# Mutating a nanobody against a mycobacterial HMA domain

The target is an HMA domain-containing protein from Mycobacteriaceae.

Target sequence: MSQQTFMVTGLHCQSCVRVVSGALTELPGVGAVEVDLDAEGASAVRVDTAAHLTTEQVRAALADEGDYIVVS

Starting nanobody, numbered sequentially along the chain: EVQLVESGGGVVQPGGSLRLSCAASGFTSIPDTMYWYRQAAGIERELIASIHSSGSTEYVDSVKGRFTISRDNSENTMYLQMNSLRAEDTGLYYCAALQFIEDTEYTVRARKYWGQGTLVTVSS

All structures and binding changes here come from a model's predictions, not from measurements.

## Round 1: F100V and R109S

In the binder's CDR3 loop, F100 rests against target helix residues R18 and S21, while R109 forms a salt bridge with target E34. What happens when both are shortened?

Prediction: Computed binding goes down, and the starting design remains the parent, the best so far. The variant has no reliable pose. Lost packing or lost charge pairing could be responsible.

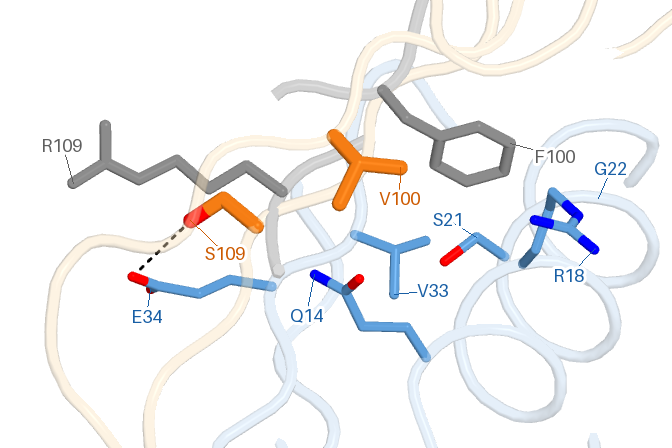
F100V and R109S, with old side chains gray, new ones orange and target residues, including R18, S21 and E34, blue. Only one of the repeated predictions is pictured each time, with dashes for its possible hydrogen bonds; the text follows the consensus of the predictions, so the two can differ.

## Round 2: V108L and R111D

Binder V108 touches target V17 and pairs its backbone with target V35, while binder R111 only grazes target G31 and A32. How do leucine and aspartate fare in these CDR3 positions?

Prediction: Predicted binding is improved, and both mutations are carried forward. L108 keeps valine's contacts and also reaches target R18. Binder R109 shifts from target E34 to a salt bridge with target D48. Fuller packing may help, though neither mutation is tested alone.

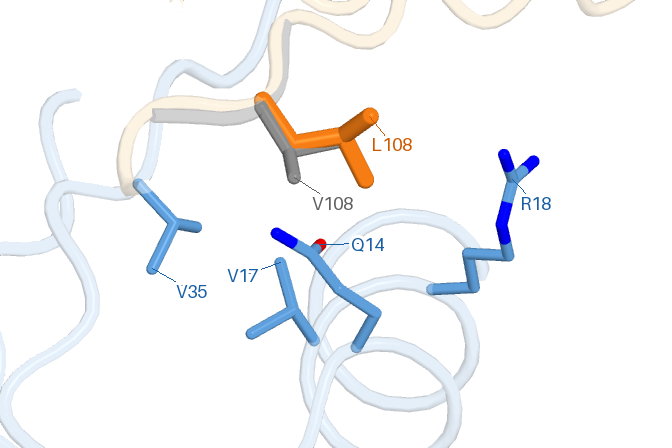
V108L beside target V17, R18 and V35.

## Round 3: Y106V

Y106 in CDR3 makes a backbone-to-backbone hydrogen bond with target L37. What does trading its ring for valine do?

Prediction: Computed binding is essentially unchanged, so the parent stays. V106 makes the same bond, which probably needs no aromatic side chain.

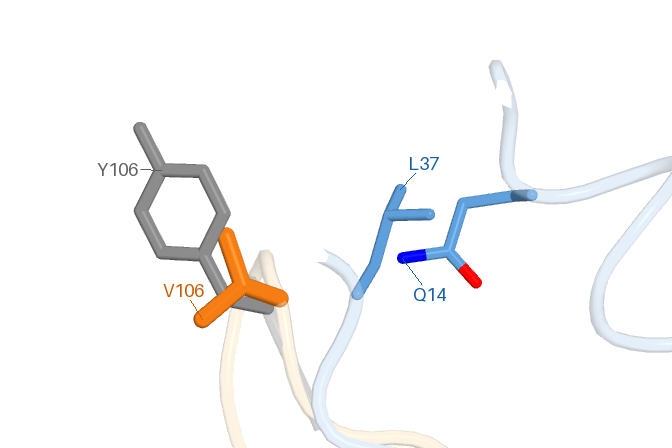
Y106V near target Q14 and L37.

## Round 4: L108K and R109I

Binder L108 lies against target V17 and R18 and bonds to the backbone of V35; binder R109 pairs with target D48. What if the hydrophobic position becomes charged, and the charged one hydrophobic?

Prediction: Computed binding goes down sharply, and the pair is dropped. No dependable pose emerges. Lysine may be costly beside the target's nonpolar V17 and positive R18, but losing the arginine could also explain it.

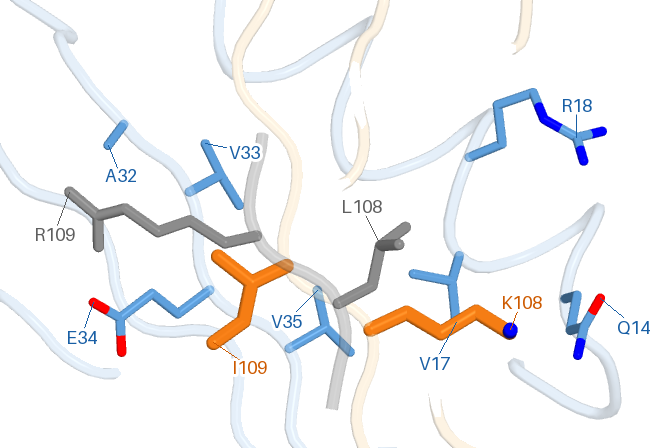
L108K and R109I with target V17, R18, E34 and V35.

## Round 5: R109N

Binder R109 reaches target D48 with a long, positive side chain. How does short, neutral asparagine compare?

Prediction: Predicted binding is greatly reduced, and R109 stays. The model cannot place this variant with confidence. Asparagine plausibly lacks the reach and charge to engage the acidic target surface.

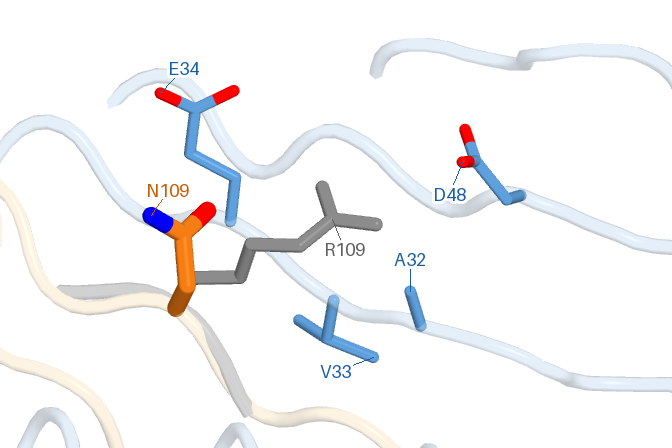
R109N near target E34 and D48.

## Round 6: L98H

L98, early in CDR3, sits against T25 on the target helix. What does histidine do here?

Prediction: Computed binding falls steeply, so leucine is retained. The pose is uncertain, but a polar ring may fit poorly where leucine offers a nonpolar surface to threonine.

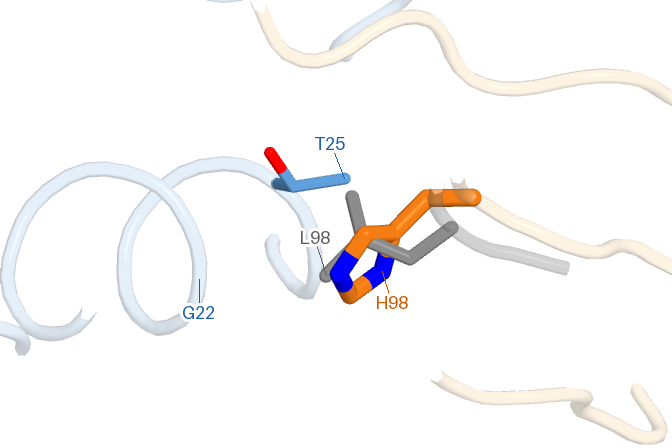
L98H beside target G22 and T25.

## Round 7: Y106F

Binder Y106 holds target L37 through the backbone. What follows from removing only its hydroxyl?

Prediction: Predicted binding is about the same, and the parent stands. F106 preserves the backbone bond, suggesting that the hydroxyl adds little.

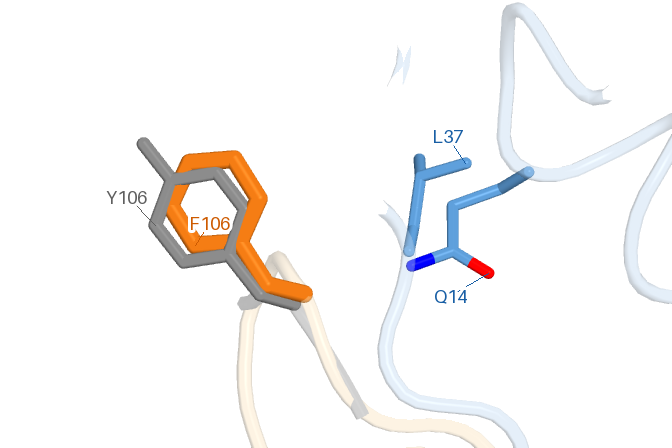
Y106F with target Q14 and L37.

## Round 8: K112M

K112 in CDR3 leans on target T25, hydrogen-bonds to its backbone, and makes a backbone-to-backbone bond with target G31. What if uncharged methionine takes its place?

Prediction: Computed binding goes down, and the mutation is set aside. Methionine cannot donate lysine's side-chain hydrogen bond, but without a trustworthy pose the cause remains open.

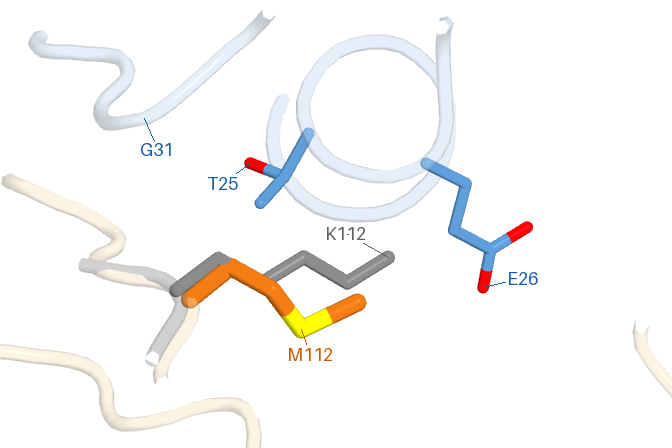
K112M near target T25, E26 and G31.

## Round 9: D111W

Binder D111 scarcely meets target G31 and A32. How does a large tryptophan fare there?

Prediction: Predicted binding is strongly reduced, leaving the parent in place. There is no reliable pose, and aspartate's sparse contacts do not explain the loss. The added bulk might disturb the loop.

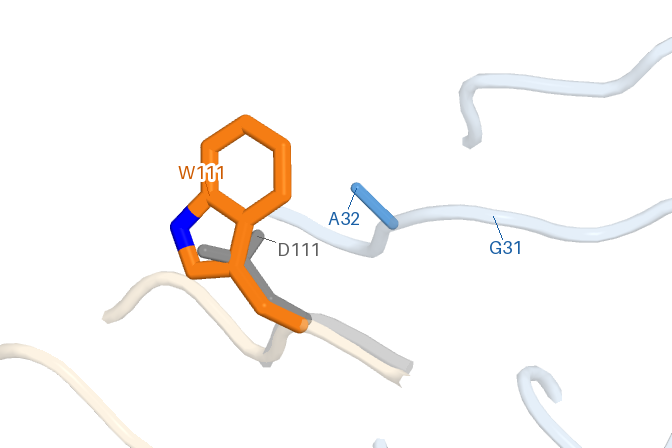
D111W beside target G31 and A32.

## Round 10: R109Y

What happens when binder R109, the salt-bridge partner of target D48, becomes an aromatic tyrosine?

Prediction: Computed binding drops far below that of the parent, which is kept. No convincing pose is found. With both asparagine and tyrosine faring badly, positive charge seems a likelier requirement than bulk.

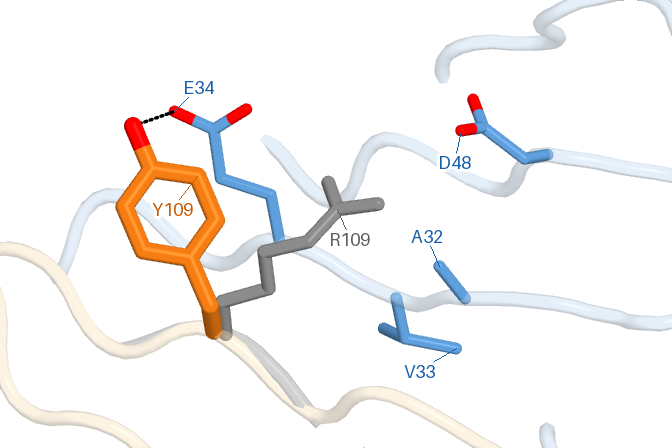
R109Y near target E34 and D48.

## Round 11: K112H

Binder K112 contacts target T25 and G31. What is the effect of a shorter, ring-shaped histidine?

Prediction: Predicted binding is much reduced, and histidine is discarded. The complex is not confidently modelled; a rigid ring may fit this spot poorly.

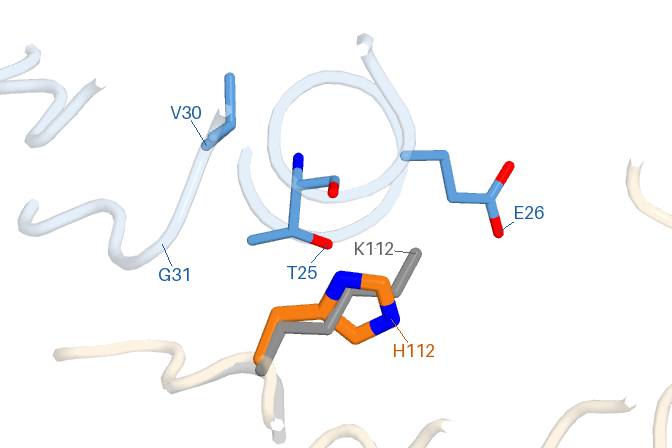
K112H with target T25, V30 and G31.

## Round 12: E102F and D111T

In CDR3, E102 forms a salt bridge with target R18, and D111 brushes target G31 and A32. What if both acids become neutral?

Prediction: Computed binding holds roughly level, so neither mutation is adopted. F102 packs against target Q14 and R18, while T111 remains peripheral. Binder A110 gains contact with target S21, but L108 loses target R18 and K112 loses its hydrogen bond to target T25. Gains and losses may cancel.

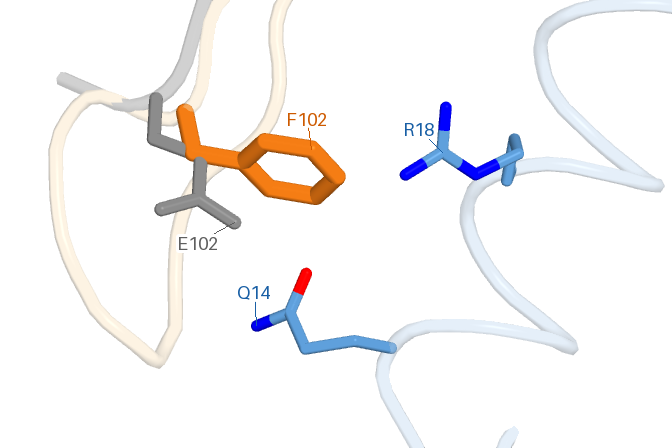
E102F beside target Q14 and R18.

## Round 13: K112L

Binder K112 both packs against and hydrogen-bonds to target T25, besides pairing with target G31. How does branched, nonpolar leucine compare?

Prediction: Predicted binding is about unchanged, and the parent keeps lysine. L112 retains only the backbone bond to G31. Charge therefore seems dispensable, and shape may be what separates leucine from methionine and histidine.

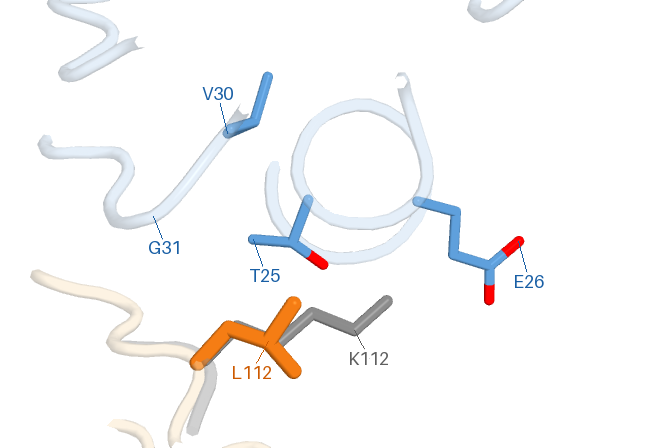
K112L near target T25, V30 and G31.

## Round 14: F100H

In the parent, F100 lies against target R18. What does a smaller, more polar ring do?

Prediction: Computed binding goes down a long way, so F100 stays. The pose is unresolved, but phenylalanine probably offers arginine a better face for packing or cation–π attraction.

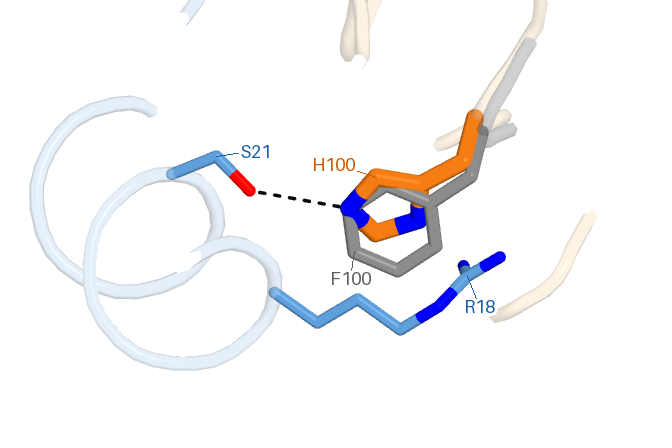
F100H with target R18 and S21.

## Round 15: L98K

Binder L98 touches target T25, next to the target's acidic E26. What comes of putting lysine here?

Prediction: Predicted binding is severely reduced, and the parent is retained. No reliable pose results. Together with L98H, this suggests that the site favors nonpolar packing despite the nearby acid.

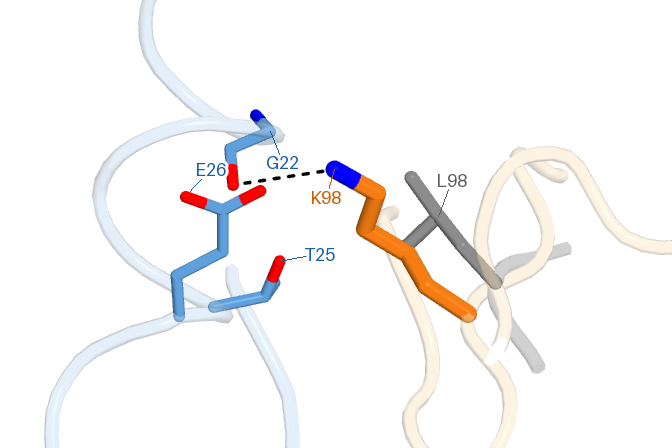
L98K beside target G22, T25 and E26.

## Round 16: E58R and Y106N

E58 in CDR2 has no consistent target contact, and binder Y106 bonds to the backbone of target L37. What happens with a charge reversal at the first and asparagine at the second?

Prediction: Computed binding goes up, and this pair enters the parent. N106 keeps the backbone bond, while R58 just reaches target E26. A better charge match is plausible, given the tolerance at position 106, but the two effects are not separated.

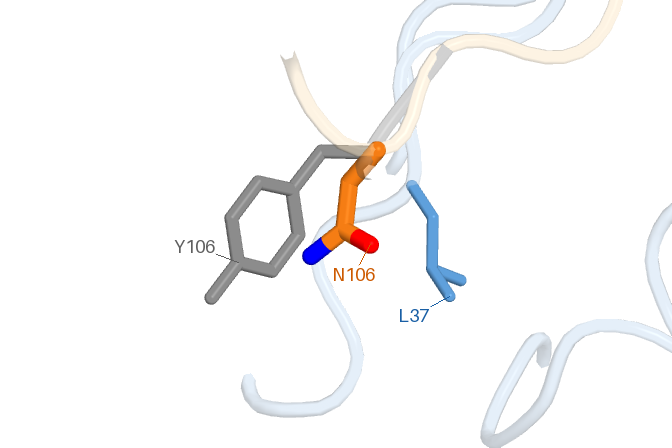
Y106N next to target L37.

## Round 17: K112L

With R58 and N106 in place, binder K112 still contacts target T25 and G31. What does leucine do in this parent?

Prediction: Predicted binding is improved, and L112 is carried forward. It keeps the backbone bond to G31 and gives up the T25 contacts, while binder F100 gains packing against target S21. The contrast with round 13 suggests that the effect depends on the surrounding sequence, though the contacts do not show how.

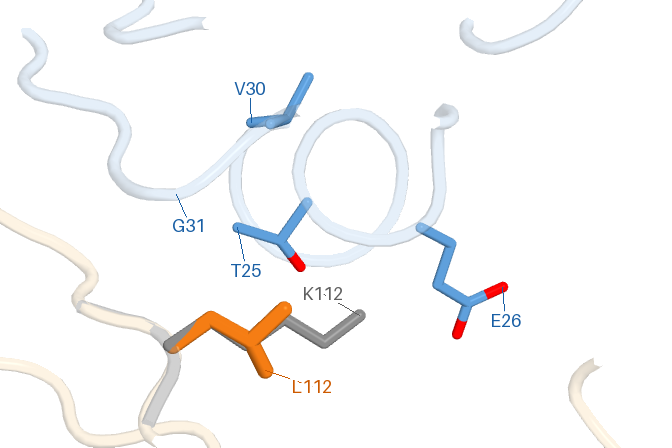
K112L with target T25, E26 and G31.

## Round 18: L108Y

Binder L108 touches target V17 and R18 and pairs its backbone with target V35. How does the larger tyrosine fare?

Prediction: Computed binding goes up, making this the parent. Y108 keeps the backbone bond and packs against target Q14, V17 and L37, probably filling the space between helix and strand more fully.

Binder D32 gains a salt bridge with target R18, and F100 exchanges target S21 for Q14 and V17. Target E34 loses its contact with binder T107, but also its potentially repulsive closeness to binder D103.

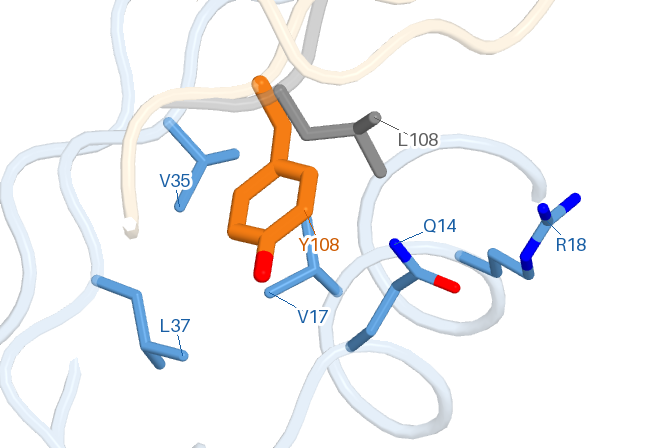
L108Y among target Q14, V17, R18, V35 and L37.

## What does this target want from a binder?

The best design carries E58R, Y106N, V108Y, R111D and K112L. Its predicted binding is far better than the starting design's, and its interface is modelled with confidence.

Final sequence: EVQLVESGGGVVQPGGSLRLSCAASGFTSIPDTMYWYRQAAGIERELIASIHSSGSTRYVDSVKGRFTISRDNSENTMYLQMNSLRAEDTGLYYCAALQFIEDTENTYRADLYWGQGTLVTVSS

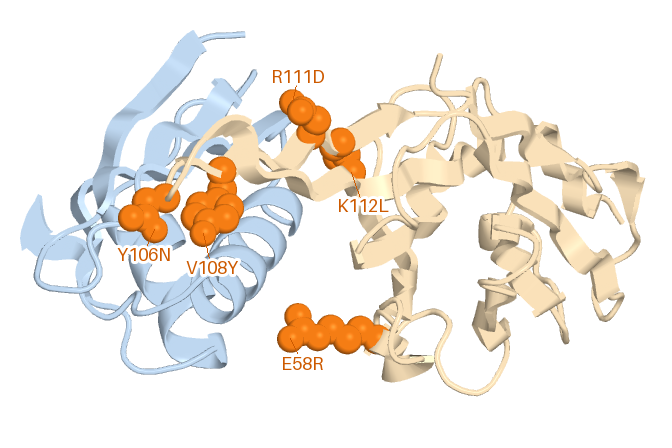
The final complex, with the target pale blue, the binder pale orange and side chains that differ from the start as orange spheres.

The predictions favor a CDR3 that runs along the target strand, with binder positions 106, 108, 110 and 112 making backbone bonds to target L37, V35, V33 and G31. Position 106 accepts varied side chains, whereas 108 does best with a large aromatic tyrosine.

Against the target helix, they favor nonpolar packing from binder L98, F100 and, in the final setting, L112, which there touches target T25 and G31. Binder Y35 and L47 rest against target E26 but are untested. Complementary charges surround these contacts: binder D32 pairs with target R18, binder R58 with target E26 and E65, and binder R109 lies against target E34.

For predicted binding, the changes to avoid are polar residues at binder position 98, histidine at 100, neutral replacements for R109, tryptophan at 111, and methionine or histidine at 112.